Tuning a minibinder against RsfS

The target is ribosomal silencing factor RsfS from Chloroflexota.

Target sequence: MNTRWRHSLDALELARHIVDVVEDNKAQDIVLLDLRPDTVIADFFVICNGSSDRQLRALTDYIREGLKEDYKVRPFAVEGKPESGWVLLDYGDVVVHIFTAEQREFYGLESLWGEVANVLLSIQ

Starting binder sequence: MKEEIKKAKEKVEELYEELKEIKKNKEKLSKDPKIKEQLENFADILDFRFRKAFEMPDERIIKAKKILEKMMEKFLKKIKEYQ

This is the structural model for those sequences.
């Protein structure tokens, strides 16, 4: 028996993979937050923008398909509606927030998370 | 520590009951249909995060309370701003 049954997917590796997926699929303003000192919901947040409701749906699908193919991982939940401009994918230790730019500003939650998190990566 | 955890759980439960009451009156969130839809989505995501917090081990609940309080405060502020 090698280490397959003892390996859980490393949360940072998963988060970085999600960043690669959304970047490859033209998401904008990508931020990776490390929440570990004050973990409340997850260890990492991936936050990014899509240009439209359609792109929010597409990014959601690309993440789900990519993680299923590469890591055999499915989200615990997908919450929110693309037409409302905020979709959340909950992978447990990693949570993904996909916004339209307008709705990212409207919800204003990034400043709240910034009080408790460190920015590991920021891609315009 | 055990008393602090109990108080944190009680506070999270209190906030969740407040959220549920707000969700019963969705039509009063905003007169603007676009803003109302955005606030409804916010409420649904908050509802999910509260439900996940009730499943958290004790060592996480105190921090969960802090963040959920801030998220709830932001939500309430947005409702008031756009009524």
């Amino acid at each position: 028996m090698n280490t397959r049954w003892r390996h859980s997917l490393d949360a940072l590796e998963l988060a970085r993979h999600i960043v690669d997926v959304v970047e490859d699929n033209k998401a904008q303003d990508i931020v990776l937050l490390d929440l570990r000192p004050d973990t409340v919901i997850a260890d990492f947040f991936v936050i990014c923008n899509g240009s439209s409701d359609r792109q929010l749906r597409a990014l959601t699908d690309y993440i789900r398909e990519g993680l299923k193919e590469d890591y055999k991982v499915r989200p615990f939940a997908v919450e929110g509606k693309p037409e409302s401009g905020w979709v959340l994918l909950d992978y447990g230790d990693v949570v993904v927030h996909i916004f339209t730019a307008e709705q990212r500003e409207f919800y204003g939650l990034e400043s709240l998370w910034g009080e408790v998190a460190n920015v590991l990566l920021s891609i315009q | 520590m055990k008393e602090e955890i109990k108080k944190a759980k009680e506070k999270v439960e209190e906030l969740y009951e407040e959220l549920k009451e707000i969700k019963k009156n969705k039509e009063k969130l905003s007169k603007d249909p676009k803003i109302k839809e955005q606030l409804e989505n916010f409420a649904d995501i908050l509802d999910f995060r509260f439900r996940k917090a009730f499943e958290m081990p004790d060592e996480r609940i105190i921090k969960a309370k802090k963040i959920l309080e801030k998220m709830m405060e932001k939500f309430l502020k947005k409702i008031k701003e756009y009524q």

All structures and outcomes here are computational predictions, untested by experiment.

Round 1. Asn41→Lys, in the binder's second helix, is predicted to weaken binding relative to the starting design, which remains the parent. The asparagine hydrogen-bonds to the backbone of target Lys81 and Trp86 and rests against Ser84. A long, charged lysine may be unable to replace that short amide, but the variant cannot be placed reliably on the target, so its contacts are unknown.

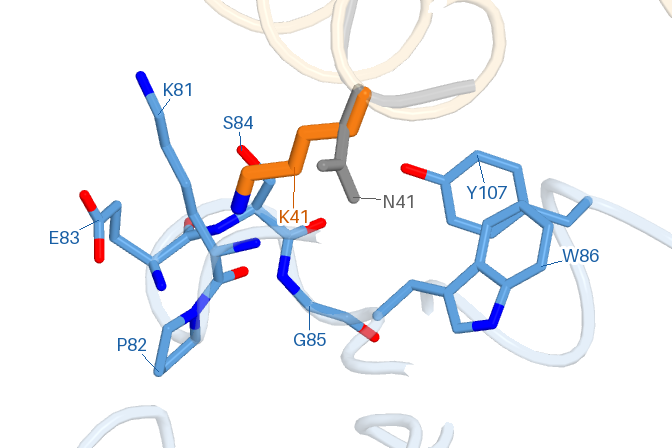
Asn41→Lys overlaid on the parent's pose near target Lys81, Ser84 and Trp86, with the old side chain gray, the new one orange and target residues blue. In every panel, a dashed line is a polar contact in that particular model; the text goes by what most predictions agree on, which may be fewer bonds.

Round 2. Arg49→Tyr, also in helix 2, is predicted to strengthen binding greatly, and this variant becomes the parent. Arginine touches target Ile41 and forms a salt bridge with Asp90. Tyrosine gives up the bridge, lies against target Ile41, Phe45 and Trp113, and hydrogen-bonds to His97 and Trp113. This largely nonpolar patch probably suits an uncharged side chain better. Elsewhere, binder Arg51 gains a salt bridge with target Glu79, and binder Glu37 no longer sits near the similarly charged target Glu83.

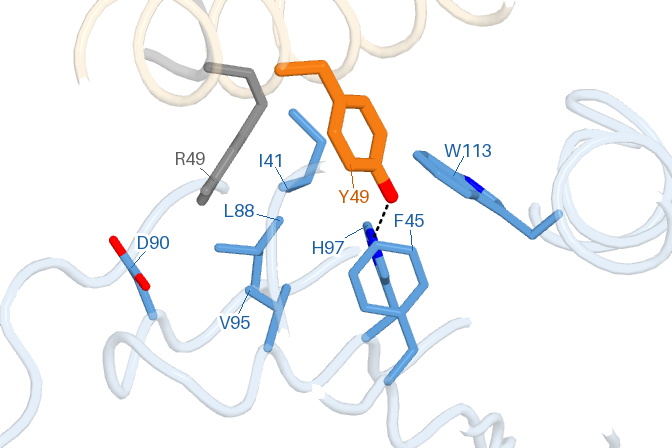
Arg49→Tyr among target Ile41, Phe45, Asp90, His97 and Trp113.

Round 3. Gln38→Leu in helix 2 and Met71→Asp in helix 3 together strengthen predicted binding, and both are carried forward. Leucine keeps the glutamine's contacts with target Gln103 and Phe106, and its backbone gains a hydrogen bond to Tyr107. Aspartate stays against target Leu112 but loses the methionine's reach to Leu109 and Trp113. Because the changes arrive together, neither can be credited alone.

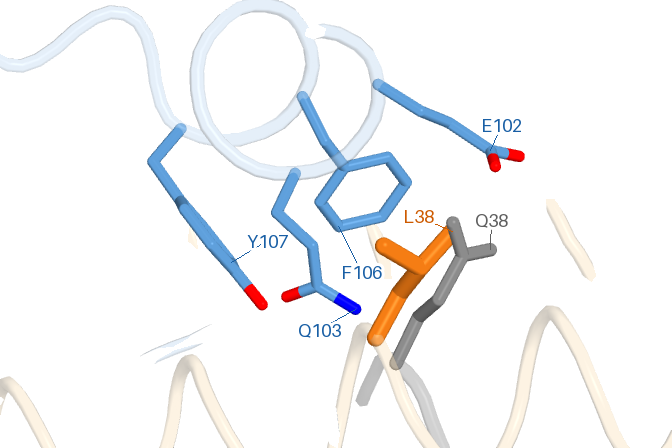
Gln38→Leu beside target Gln103, Phe106 and Tyr107.

Round 4. Leu76→Ile, in helix 3, leaves predicted binding about the same, so the parent stays. Neither side chain makes lasting contact with the target, and swapping similar hydrophobic residues outside the interface would be expected to matter little.

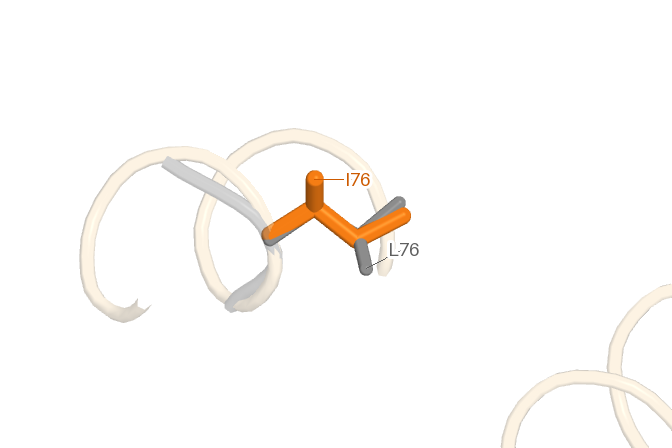
Leu76→Ile, with no target residue near enough to show.

Round 5. With Asp71→Gln in helix 3, modelled binding is essentially unchanged, and aspartate is kept. The longer glutamine touches target Trp113 as well as Leu112, and binder Tyr49 gains a hydrogen bond to that tryptophan. Extra contacts in a model do not necessarily make a better design.

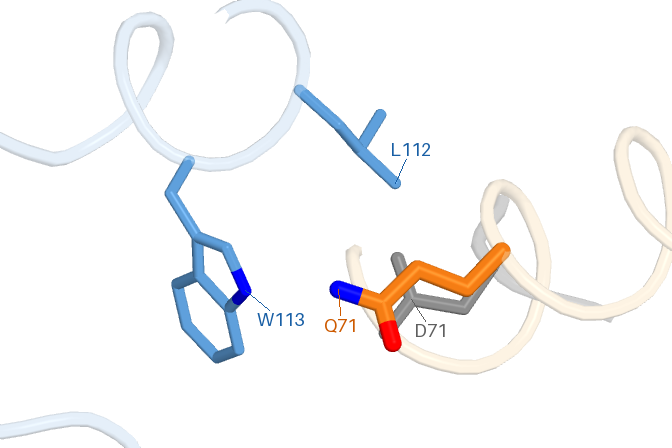
Asp71→Gln next to target Leu112 and Trp113.

Round 6. Leu38→Asn, in helix 2, has little effect on predicted binding and is not adopted. Asparagine hydrogen-bonds to target Gln103, which leucine simply leans on, while the contact with Phe106 and the backbone bond to Tyr107 persist. The site seems to accept either polar or nonpolar chemistry.

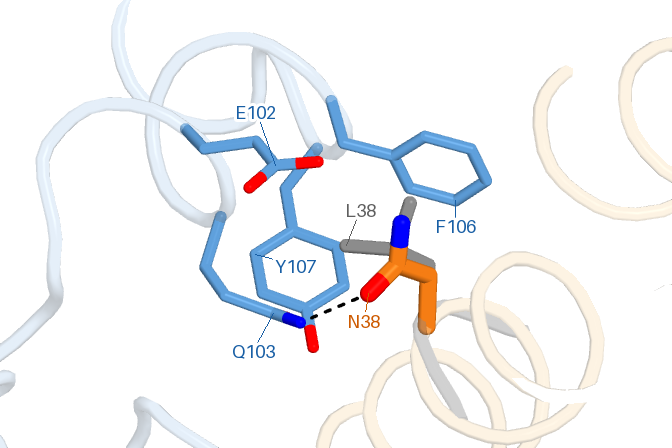
Leu38→Asn near target Gln103, Phe106 and Tyr107.

Round 7. Ile45→Trp, in helix 2, is predicted to weaken binding sharply and is discarded. Isoleucine nestles among the rings of target Trp86, His97, Phe99 and Tyr107. Tryptophan keeps most of these neighbours but trades Phe99 for Leu109. Its bulky, rigid ring probably fits poorly in a space that suits a compact, branched side chain, even though both residues are hydrophobic.

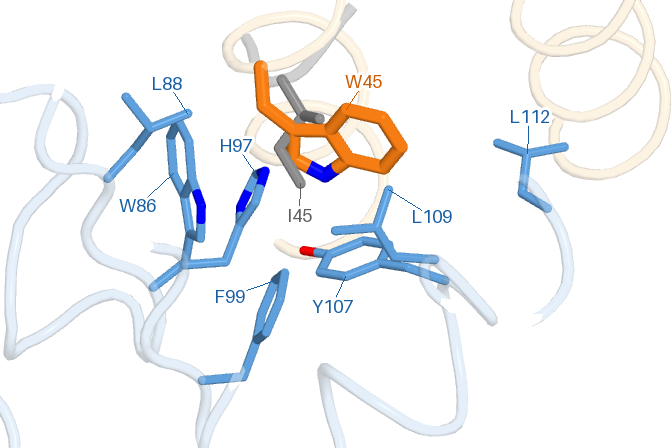
Ile45→Trp among target Trp86, His97, Phe99, Tyr107 and Leu109.

Round 8. Pairing Tyr49→His in helix 2 with Lys78→Ile in helix 3 leaves predicted binding level, and neither is kept. Histidine retains target Ile41 and Trp113, loses Phe45, and hydrogen-bonds to Tyr107 instead of His97. Isoleucine meets target Phe106 as lysine does. Both may be adequate substitutes, although opposing effects could also cancel.

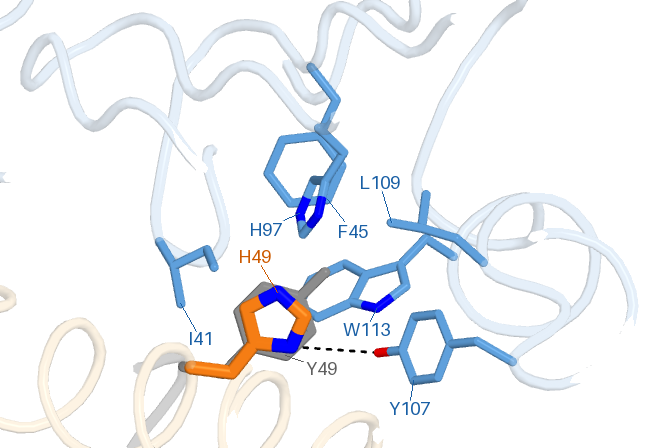
Tyr49→His with target Ile41, Phe45, His97, Tyr107 and Trp113.

Round 9. Ile67→Arg and Lys78→Phe, both in helix 3, are together predicted to weaken binding, so the parent stands. Isoleucine lies against target Val40, Trp113 and Val116, whereas arginine loses the valines and hydrogen-bonds to the backbone of Leu112. Phenylalanine only grazes target Phe106, where lysine makes fuller contact. Lost nonpolar packing is a plausible cause, but either change could be responsible.

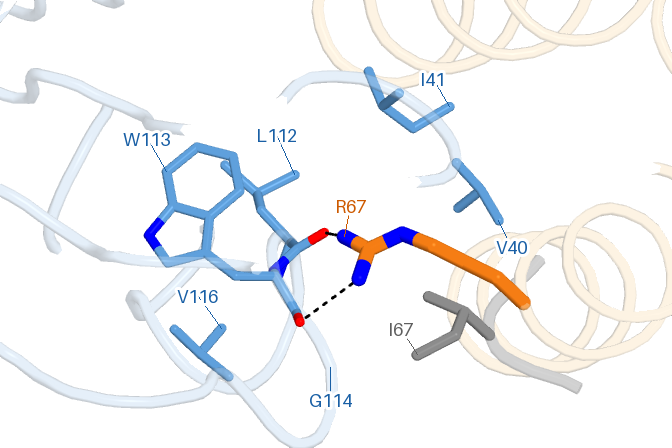
Ile67→Arg near target Val40, Leu112, Trp113 and Val116.

Round 10. Predicted binding hardly moves with Lys63→Gln in helix 3, and lysine stays. Its salt bridge with target Asp38 gives way to glutamine's contacts with Val40 and Val116. The new packing may offset the lost charge pair, or neither may contribute much.

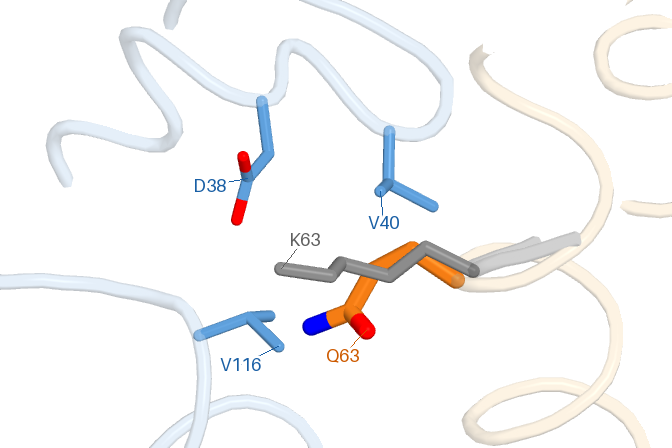
Lys63→Gln beside target Asp38, Val40 and Val116.

Round 11. Lys74→Met, in helix 3, is roughly neutral for predicted binding and is set aside. Lysine hydrogen-bonds to the backbone of target Tyr107 and rests on Leu112. Methionine cannot donate that bond and merely brushes the leucine. Binder Lys78 meanwhile gains a bond to the backbone of target Phe106, which may compensate.

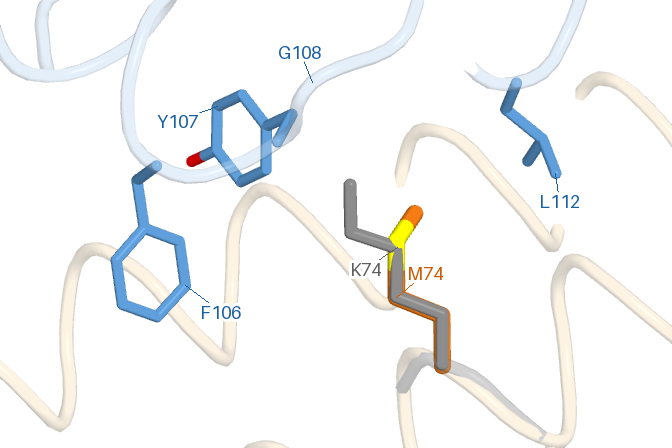
Lys74→Met near target Phe106, Tyr107, Gly108 and Leu112.

Round 12. Tyr49→Met, in helix 2, gives about the same predicted binding as the parent, which is retained. Methionine covers target Ile41, Phe45 and Trp113 without the tyrosine's hydrogen bond to His97. This suggests that the gain in round 2 requires neither a ring nor that bond. What tyrosine, histidine and methionine share here is a typically uncharged side chain that reaches target Trp113.

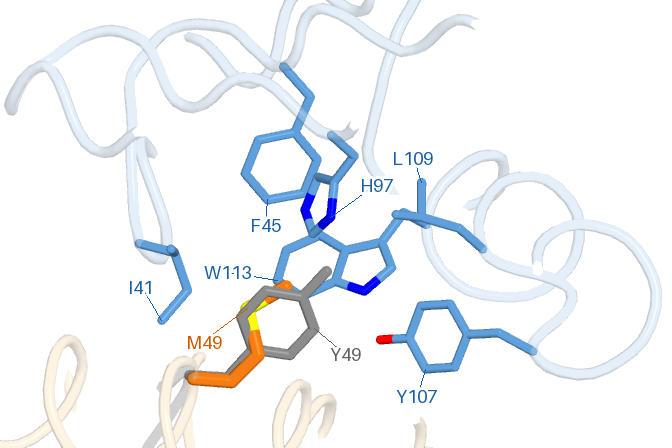
Tyr49→Met among target Ile41, Phe45, His97 and Trp113.

Round 13. Ala64→Gly, in helix 3, makes no appreciable difference to modelled binding and is not carried forward. Both residues only skim target Val40, so the alanine's methyl group appears to add little to the interface.

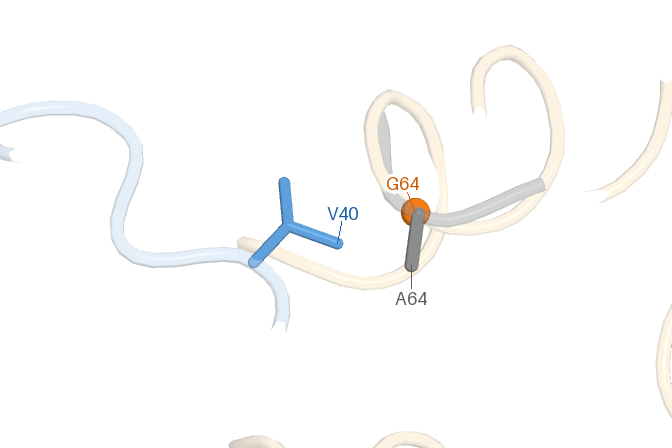
Ala64→Gly next to target Val40.

Round 14. After Asn41→Thr in helix 2, predicted binding holds steady, and the parent is unchanged. Threonine loses the hydrogen bonds to target Gln103 and the Ser84 backbone, but keeps contact with Trp86 and adds Tyr107. Read alongside round 1, which uses an earlier parent, this hints that small size or lack of charge matters more here than any particular bond.

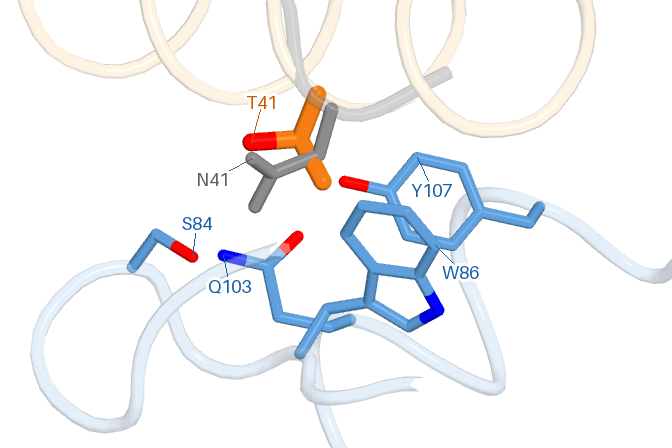
Asn41→Thr with target Ser84, Trp86, Gln103 and Tyr107.

Round 15. Asp71→Thr, in helix 3, is predicted neither to strengthen nor to weaken binding noticeably, so aspartate remains. Both side chains sit against target Leu112. Since glutamine is also tolerated, this parent does not seem to depend on a negative charge here.

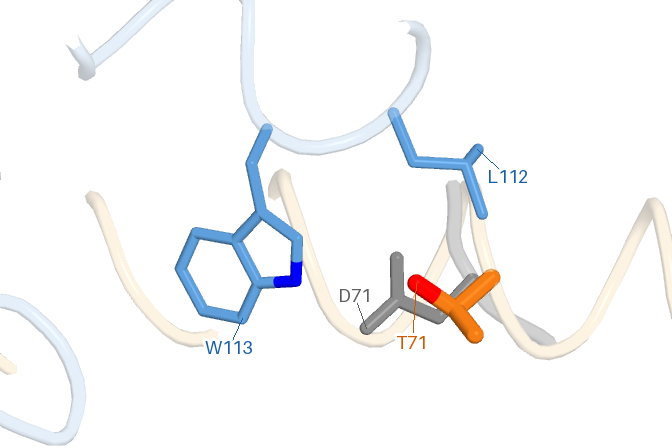
Asp71→Thr beside target Leu112 and Trp113.

Round 16. Lys70→Glu, in helix 3, leaves computed binding much as it is, and lysine is retained. A salt bridge with target Glu115 is replaced by neighbouring negative charges, which should be unfavorable. The contacts do not explain the tolerance, though water may screen the charges.

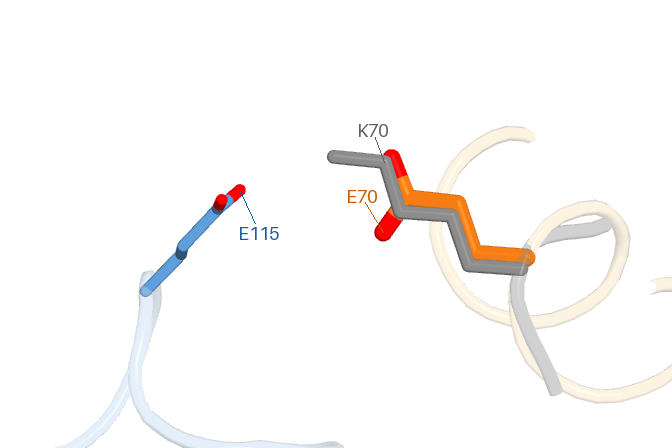
Lys70→Glu near target Glu115.

Round 17. Phe42→Gln, in helix 2, is predicted to strengthen binding and joins the parent. Phenylalanine touches target Phe106 and Tyr107, while glutamine keeps only Tyr107. Nearby, binder Asp71 gains a hydrogen bond to that tyrosine, the backbone bond of binder Leu38 switches from it to target Gln103, and binder Asn41 settles against the same Gln103. A slimmer, polar side chain may help by letting its neighbours find better partners.

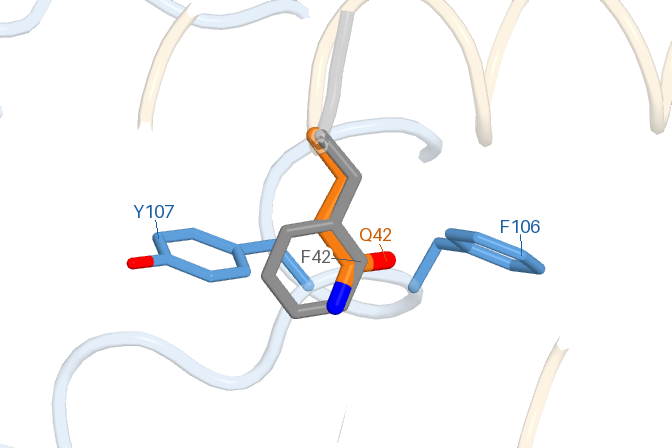
Phe42→Gln beside target Phe106 and Tyr107.

Round 18. Glu37→Leu and Lys52→Arg, both in helix 2, produce no clear shift in predicted binding, and neither is adopted. Leucine touches target Ser84 as glutamate does. Arginine preserves the lysine's contact with target Ile41, salt bridge with Asp90 and hydrogen bond to the Gly92 backbone, and also reaches Trp5. Conserving those interactions probably accounts for the similar result.

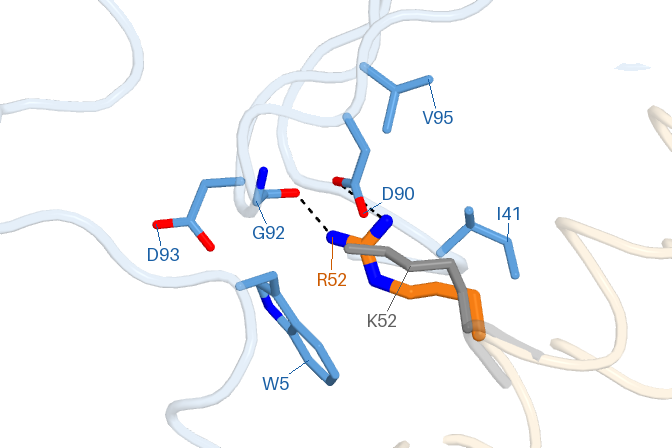
Lys52→Arg with target Trp5, Ile41, Asp90 and Gly92.

The best design is the parent from round 17, carrying Gln38→Leu, Phe42→Gln, Arg49→Tyr and Met71→Asp. It is predicted to bind far more strongly than the starting design, and its interface is modelled with confidence.

Final binder sequence: MKEEIKKAKEKVEELYEELKEIKKNKEKLSKDPKIKELLENQADILDFYFRKAFEMPDERIIKAKKILEKDMEKFLKKIKEYQ

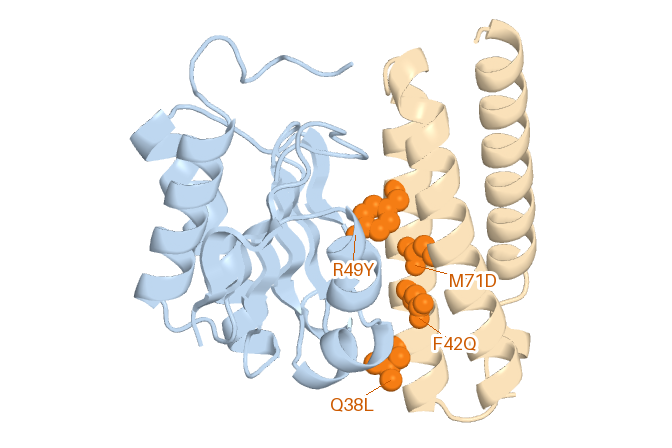
The final complex, with the target pale blue, the binder pale orange and the changed side chains as orange spheres.

The predictions favor a binder that lays helix 2 across the target's aromatic and nonpolar surface. Binder position 49 gives the largest gain and prefers an uncharged side chain, such as tyrosine or methionine, that covers target Ile41, Phe45 and Trp113. Binder position 45 favors compact isoleucine, and position 41 accepts small, neutral asparagine or threonine. At binder position 42, glutamine is preferred to phenylalanine, apparently because of the hydrogen bonds around target Tyr107. Binder Phe48, never varied, adds packing against target Leu88 and Val95, while binder Arg51 and Lys52 pair with target Glu79 and Asp90.

Helix 3 supports this face, with binder Ile67 against target Trp113 and Val116, and binder Lys78 against target Phe106. Binder positions 38, 63, 70, 71 and 74 tolerate varied chemistry, and the salt bridges from 63 and 70 each appear dispensable, although all these trials precede the change at 42. The predictions argue against tryptophan at binder position 45, lysine at 41, a return to arginine at 49, and the combination of arginine at 67 with phenylalanine at 78.